# Changing a minibinder against a winged helix-turn-helix protein

Our target was a winged helix-turn-helix domain-containing protein from an Elusimicrobiota bacterium.

Target sequence: MWDEIGQTAGQVWTFLEARGESSSLHIRSSLKISQTLLCLSLGWLAREGKIDIIYRDRSYWVLPRR

Starting minibinder: HLNLASISPEDFAELMEAILRAMLRRGGLASVYAMLREVLDELSELMEEEEDNPEARRALQRNIEAFRDVAERVLEEAEEEES

Co-folded model of the target and the binder:
């Protein structure tokens, strides 16, 4: 279970590296993952210091840190 | 495939705390409330889907409770800083 979350976090990171900042809706629809799995994966990336979150247009957006 | 009933409440809460605190840094309280609603709604739907699986329902309930506890603590801390 823990390993699956880490693998999903890697997919999210690859998506962000390719497209830059993205809305949570875009990430979920592109990777076809649940909101909860996305949040767990974002928690994983946040622990690594790889992302910031902003709230824009009534949704949250994930920003890769580089 | 992901089985949300198989993650421990402690691990679940740890990752959720990390994203909640990241959201508070720049996203503010509105982003946190939006995410809480979506996640809790999704977990409730999973509870309904596991109607015939009491072990999965118990694990999901523990995860819901752990999430609510950490969210309450994080939000309380953020409101104290803003007061």
């Amino acid at each position: 279970m823990w390993d699956e979350i880490g693998q999903t976090a890697g997919q999210v990171w690859t998506f962000l590296e390719a497209r830059g900042e993205s809305s949570s809706l875009h990430i979920r629809s592109s990777l076809k993952i649940s909101q909860t799995l996305l949040c767990l994966s974002l928690g994983w990336l946040a622990r690594e210091g790889k992302i910031d979150i902003i709230y824009r247009d009534r949704s949250y957006w994930v920003l890769p840190r580089r | 495939h992901l089985n949300l009933a198989s993650i421990s409440p402690e691990d679940f809460a740890e990752l959720m705390e990390a994203i909640l605190r990241a959201m508070l840094r720049r996203g503010g309280l509105a982003s946190v409330y939006a995410m809480l609603r979506e996640v809790l709604d999704e977990l409730s739907e999973l509870m309904e889907e596991e109607e015939d699986n009491p072990e999965a329902r118990r694990a999901l309930q523990r995860n819901i409770e752990a999430f609510r506890d950490v969210a309450e603590r994080v939000l309380e801390e953020a409101e104290e800083e803003e007061s």

None of these binders was made or tested, so every structure and binding effect is a computed prediction.

## Round 1: p.Ser6Ala + p.Glu38Ser

We began with p.Ser6Ala + p.Glu38Ser, and predicted affinity held about level. Ala6, in the binder's opening loop, settled against target Met1, which serine had only grazed. In helix 2, Ser38 kept glutamate's hydrogen bond to target Gln35, suggesting that this bond needed no charge. The starting design remained our template, the best design so far.

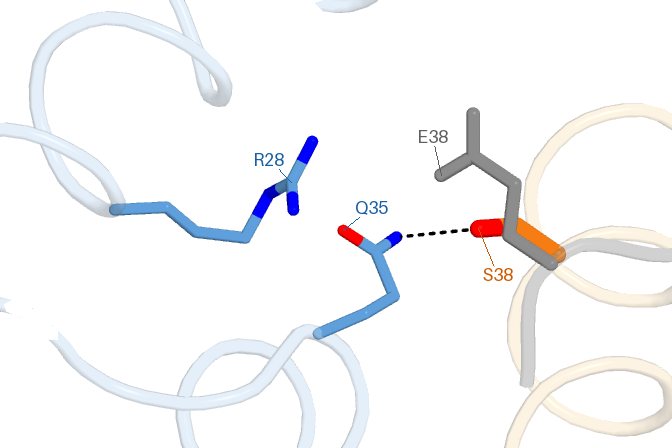
p.Glu38Ser near target Arg28 and Gln35, with the old side chain gray, the new one orange and the target's residues blue. Here and below, any dashes link polar atoms that lie close in one sampled model; the discussion ignores those that don't recur across predictions.

## Round 2: p.Glu38Ala + p.Glu42Met

With p.Glu38Ala + p.Glu42Met, computed binding went down sharply, and no reliable complex emerged. In the template, binder Glu38 hydrogen-bonded to target Gln35, and Glu42 to target Thr36 and the backbone of both residues. Neither replacement offered a comparable polar group, so a polar anchor had probably been lost. We kept the template.

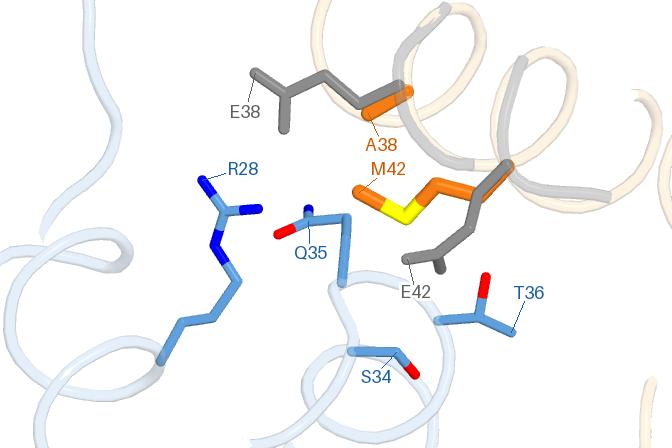
p.Glu38Ala + p.Glu42Met laid onto the template's pose, near target Ser34, Gln35 and Thr36.

## Round 3: p.Ile7Leu + p.Ala18Val

Predicted binding was weaker with p.Ile7Leu + p.Ala18Val, which we set aside. Binder Leu7 reached beyond target Met1 to Trp2, Ile5 and Leu40. Val18, in helix 1, added target Ala46 to alanine's partners, Gly43 and Arg47. Notice that extra contact did not help; perhaps the branched valine crowded the close approach to Gly43.

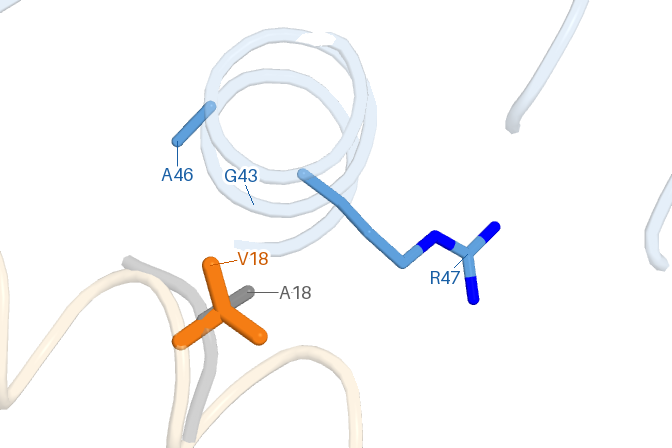
p.Ala18Val beside target Gly43, Ala46 and Arg47.

## Round 4: p.His1Gln + p.Met23Arg + p.Glu38Phe

Next came p.His1Gln + p.Met23Arg + p.Glu38Phe, and predicted affinity fell steeply, leaving the binder's placement uncertain. Binder His1 had merely brushed target Glu4. Arg23, however, brought a charge where methionine had lain against target Ile53 and Tyr60, and Phe38 could not hydrogen-bond to target Gln35. Either could have mattered, and the template stood.

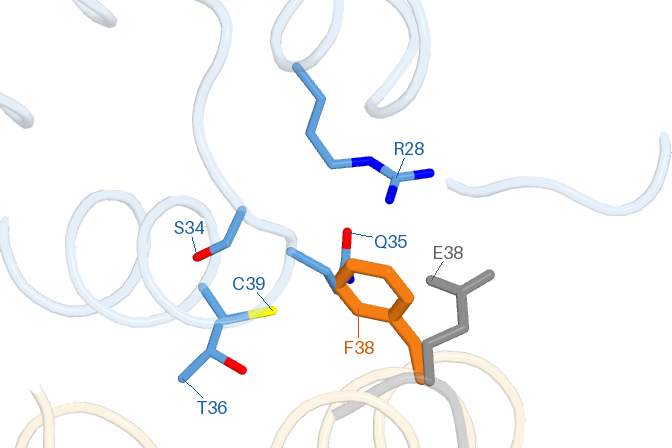
p.Glu38Phe laid onto the template's pose, near target Arg28, Gln35, Thr36 and Cys39.

## Round 5: p.Arg26Tyr + p.Glu42Gln

Computed binding went down with p.Arg26Tyr + p.Glu42Gln, so neither was kept. Binder Tyr26 still touched target Ile54 but gave up arginine's salt bridge to Asp52. Gln42 held its hydrogen bonds to target Thr36 while losing hold of Gln35. Both changes removed a polar link, and we could not divide the cost between them.

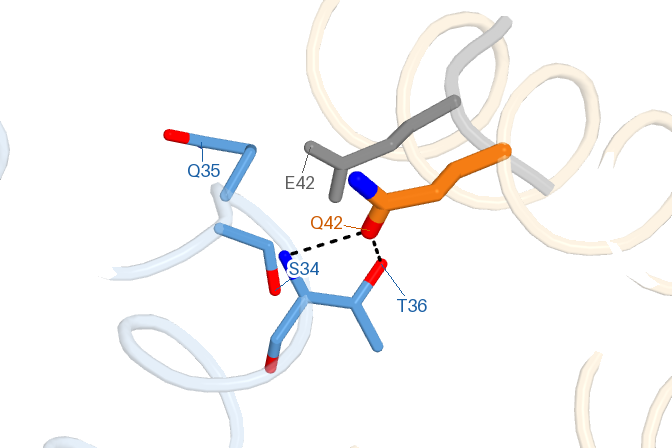
p.Glu42Gln beside target Ser34, Gln35 and Thr36.

## Round 6: p.Ile7Phe + p.Leu43Phe

The pair p.Ile7Phe + p.Leu43Phe made predicted binding much weaker and was dropped. Binder Phe7 spread from target Met1 onto Trp2 and Ile5, while Phe43 lost leucine's faint touch on target Thr36. Binder Leu15 left target Ile5 and Trp44 and met Gly43, hinting that the added bulk had displaced helix 1.

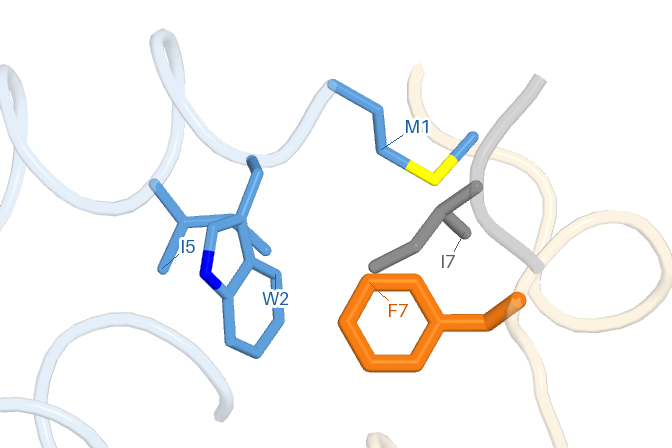
p.Ile7Phe against target Met1, Trp2 and Ile5.

## Round 7: p.Leu15Asn + p.Ile19Phe

With p.Leu15Asn + p.Ile19Phe, both in helix 1, predicted affinity rose. Binder Asn15 let go of target Trp2, stayed against Ile5, Leu40 and Trp44, and hydrogen-bonded to Arg47, which leucine could only touch. Phe19 kept isoleucine's target partners, Leu42 and Ile53, and added Cys39 and Tyr60. The amide plausibly suited a partly polar site and the ring a broad hydrophobic one. This became the template.

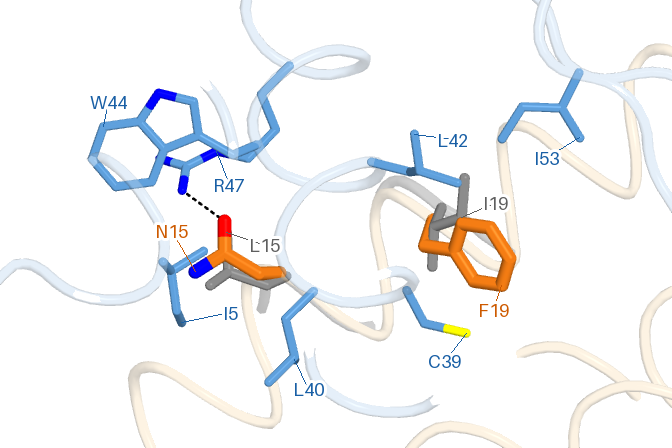
p.Leu15Asn + p.Ile19Phe among target Ile5, Cys39, Leu40, Leu42, Trp44, Arg47 and Ile53.

## Round 8: p.Phe19Ile + p.Glu42Met

Predicted affinity fell a long way with p.Phe19Ile + p.Glu42Met, and the complex could not be modelled with confidence. The binder lost both its ring near target Cys39 and Tyr60 and its carboxylate at target Gln35 and Thr36. Ile19 had docked in the starting design, so suspicion fell on Met42, shared with round 2, though never tested alone. The template stayed.

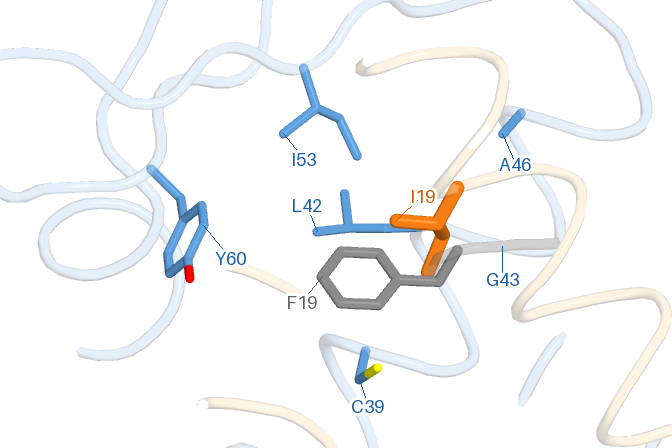
p.Phe19Ile laid onto the template's pose, near target Cys39, Leu42, Ile53 and Tyr60.

## Round 9: p.Leu2Val + p.Gly28Met

Computed binding went up with p.Leu2Val + p.Gly28Met, and we carried both forward. Binder Val2 kept leucine's contacts with target Glu4 and Leu37. In the loop after helix 1, Gly28 had made no lasting contact, whereas Met28 lay across target strand residues Ile53, Ile54, Tyr55 and Tyr60. That hydrophobic cover seemed the likelier benefit, although binder Arg26 and Ser31 gave up their contacts with Ile54 and Tyr55.

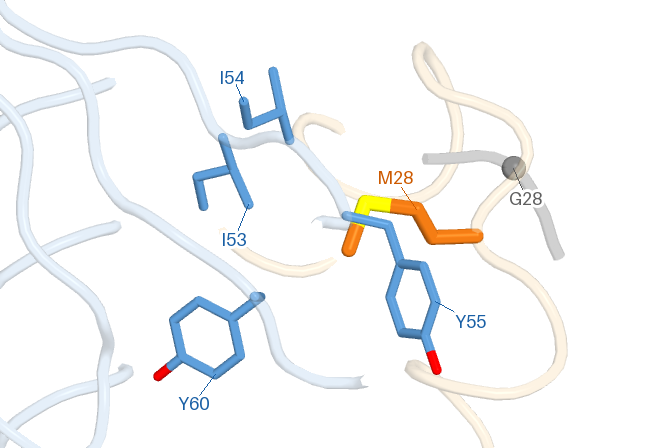
p.Gly28Met beside target Ile53, Ile54, Tyr55 and Tyr60.

## Round 10: p.Leu4Tyr + p.Arg26Gln

Then came p.Leu4Tyr + p.Arg26Gln, with far weaker predicted binding. Binder Tyr4 kept leucine's contact with target Thr36, reached Leu40, and hydrogen-bonded to Ser34 and the Leu37 backbone. Gln26 traded the salt bridge to target Asp52 for contact with Ile53 and Ile54. Meanwhile, binder Asn15 shifted and Glu38 lost its bond to target Gln35, so new interactions may have cost established ones. We kept neither change.

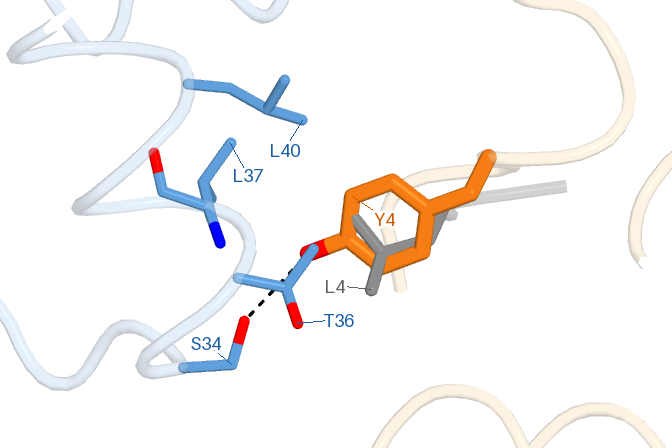
p.Leu4Tyr among target Ser34, Thr36, Leu37 and Leu40.

## Round 11: p.Ala13Gly + p.Leu36Thr

Predicted binding was stronger with p.Ala13Gly + p.Leu36Thr, giving us a new template. Neither position, one in helix 1 and one in helix 2, touched the target steadily before or after. Binder Met16 gained contact with target Thr36, but the contacts offered little explanation.

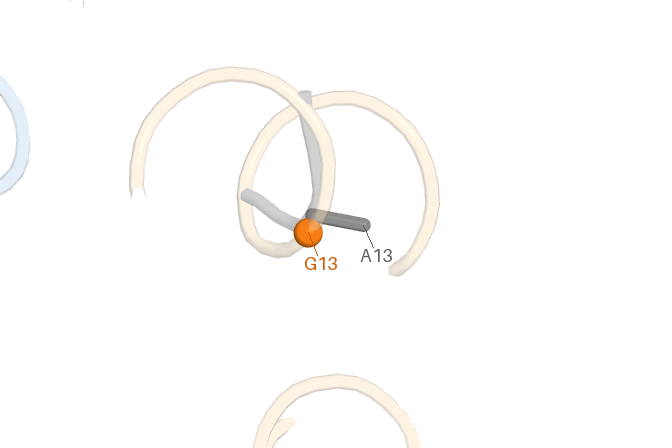
p.Ala13Gly, with no target residue close enough to draw.

## Round 12: p.Asn15Leu + p.Met28Gly

Restoring two original residues with p.Asn15Leu + p.Met28Gly sent computed binding down sharply. Binder Leu15 regained target Trp2 but lost asparagine's hydrogen bonds to Arg47 and the Trp44 backbone. Gly28 left methionine's patch on the target strands unoccupied. At least one of the replaced residues evidently mattered, and both stayed in the template.

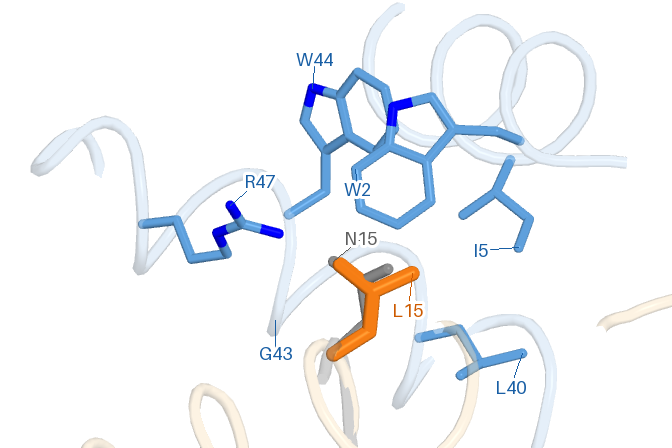
p.Asn15Leu among target Trp2, Ile5, Leu40, Trp44 and Arg47.

## Round 13: p.Val2Lys + p.Ser8Gly

Predicted affinity hardly moved with p.Val2Lys + p.Ser8Gly, and neither did the template. Binder Lys2 lost valine's contact with target Leu37 and only skimmed Glu4, despite their opposite charges. Position 8 stayed clear of the target. These loop positions seemed to contribute little.

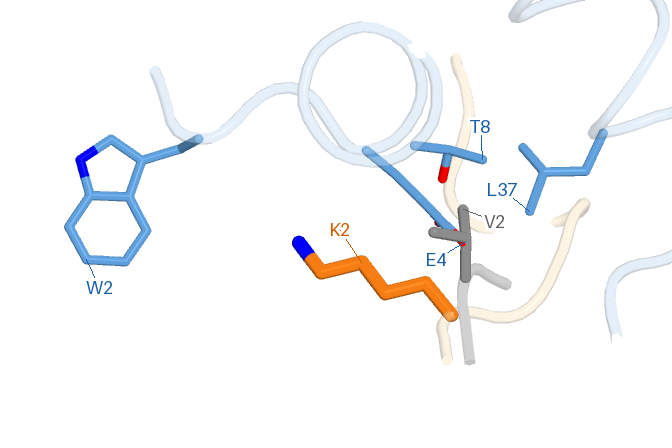
p.Val2Lys near target Glu4 and Leu37.

## Round 14: p.Phe12Ile + p.Glu38His

The changes p.Phe12Ile + p.Glu38His left computed binding about the same and were not adopted. Binder Ile12 lost phenylalanine's contact with target Thr36 but stayed hydrophobic against Leu40. His38 preserved the hydrogen bond to target Gln35, as serine had in round 1, again suggesting that the bond mattered more than the charge.

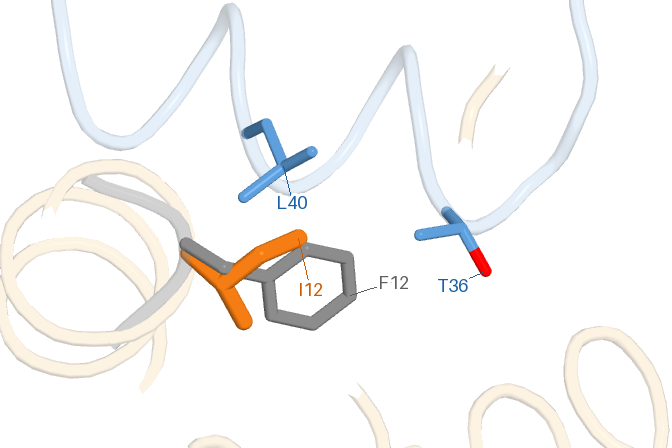
p.Phe12Ile beside target Thr36 and Leu40.

## Round 15: p.Ile7Phe + p.Phe19Gln

With p.Ile7Phe + p.Phe19Gln, predicted affinity fell heavily and no dependable arrangement was found. Binder Ile7 had rested on target Ile5, and Phe19 on Cys39, Leu42 and Ile53. A polar amide probably suited that hydrophobic patch poorly, but Phe7 had also accompanied the loss in round 6. The template was unchanged.

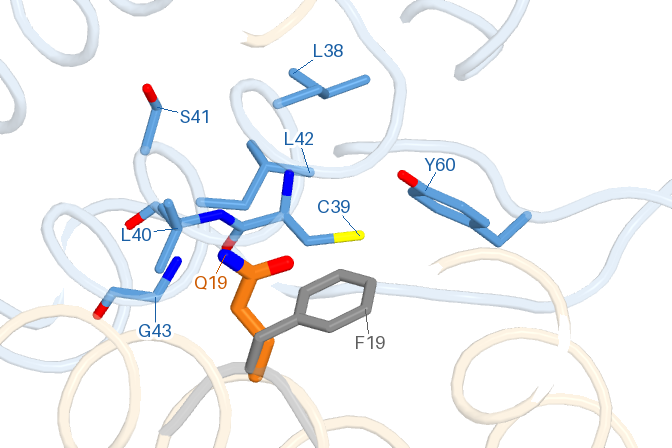
p.Phe19Gln laid onto the template's pose, near target Cys39, Leu42, Gly43 and Tyr60.

## Round 16: p.Glu14Thr + p.Arg26Glu

Predicted binding was essentially unchanged by p.Glu14Thr + p.Arg26Glu, so we kept the template. Binder Thr14 replaced a salt bridge to target Arg47 with simple contact. Arg26 by now only brushed target Asp52, Ile53 and Ile54, and Glu26 brushed the isoleucines. With that salt bridge already gone, reversing the charge may have had little to disturb.

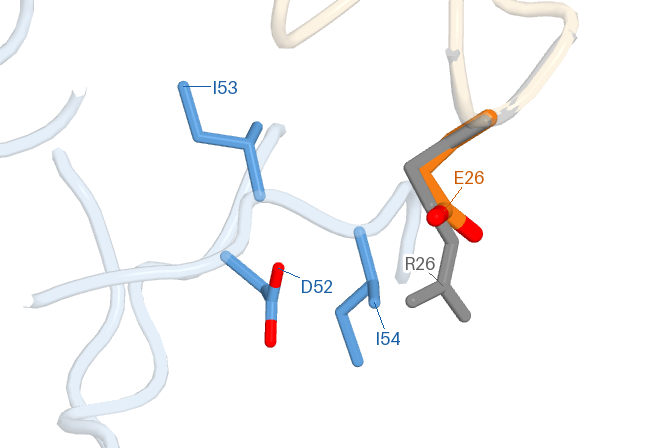
p.Arg26Glu near target Asp52, Ile53 and Ile54.

## Round 17: p.Val32Ala + p.Met35Val + p.Met47Arg

Predicted affinity rose with p.Val32Ala + p.Met35Val + p.Met47Arg, all in helix 2, and this became the template. Binder Val35 kept target Tyr60 but shed methionine's contacts with Gln35 and Cys39. Binder positions 32 and 47 had no stable target contact either way, and Glu42 lost its bond to the target's Gln35 backbone. The contacts did not account for the gain.

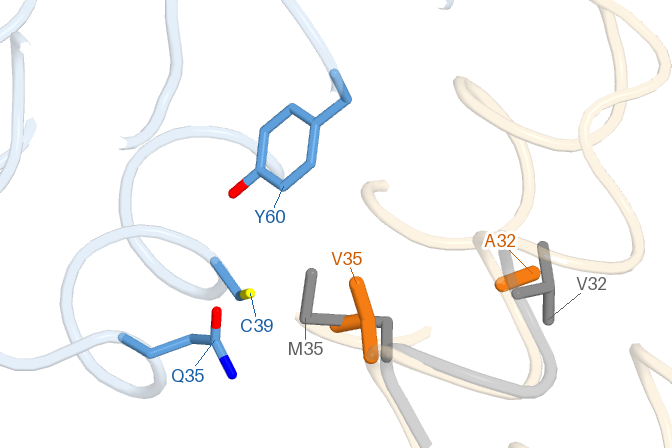
p.Val32Ala + p.Met35Val, shown with target Gln35, Cys39 and Tyr60.

## Round 18: p.Asn15Ile + p.Met28Ala

Computed binding went down with p.Asn15Ile + p.Met28Ala, and we kept neither. Binder Ile15 touched target Leu40, Gly43 and Trp44 but lacked asparagine's hydrogen bonds. Ala28 reached target Tyr55 but no longer Ile53 or Ile54. As in round 12, polarity at 15 and reach at 28 went together, so their contributions stayed entangled.

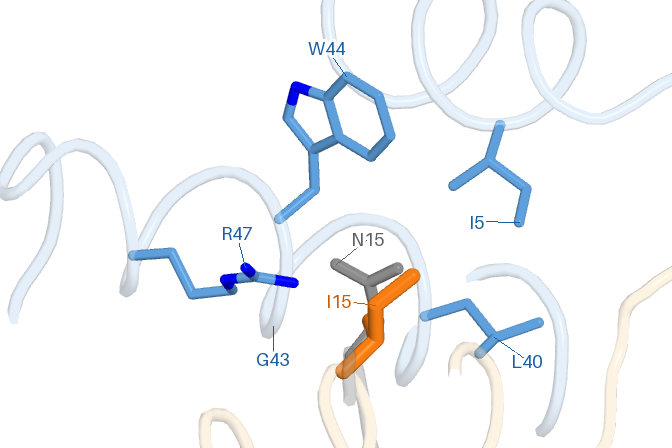
p.Asn15Ile among target Ile5, Leu40, Gly43, Trp44 and Arg47.

## What this target wants from a binder

The best design came from round 17 and also carried the changes of rounds 7, 9 and 11. Its modelled interface was confident, and its predicted binding was far stronger than at the start.

Best design: HVNLASISPEDFGENMEAFLRAMLRRGMLASAYAVTREVLDELSELREEEEDNPEARRALQRNIEAFRDVAERVLEEAEEEES

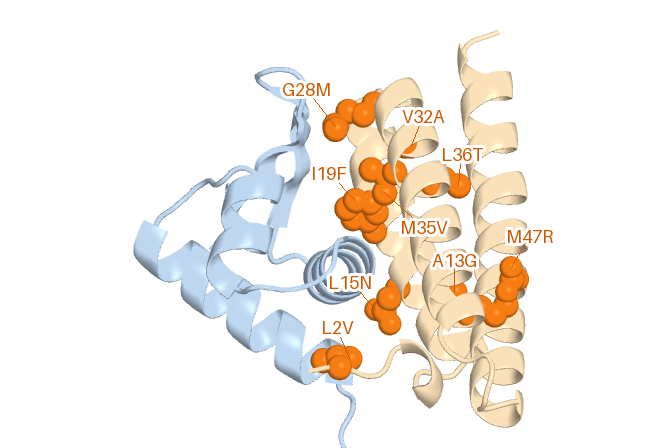
The final complex, with the target pale blue, the binder pale orange and the side chains that differ from the start as orange spheres.

The predictions favored hydrophobic cover for target Cys39, Leu42 and the strand surface around Ile53, Tyr55 and Tyr60, supplied chiefly by an aromatic ring at binder position 19 and methionines at 23 and 28. Binder positions 12 and 16 offered hydrophobic side chains to target Leu40, and a small Ala18 faced target Gly43.

Around that core, they favored well-placed polar groups: binder Asn15 for target Arg47 and the Trp44 backbone, Glu42 for target Thr36, and a hydrogen-bonding side chain at 38 for target Gln35. Binder positions 2 and 14 looked tolerant, as did 26 once its salt bridge had gone.

Changes always came in groups, so the cautions are inferences. The predictions argued against nonpolar residues at binder positions 15, 38 and 42, polar or charged ones at 19 and 23, shortening 28, and rings at 4 or 7. Above all, touching more of the target did not by itself mean stronger predicted binding.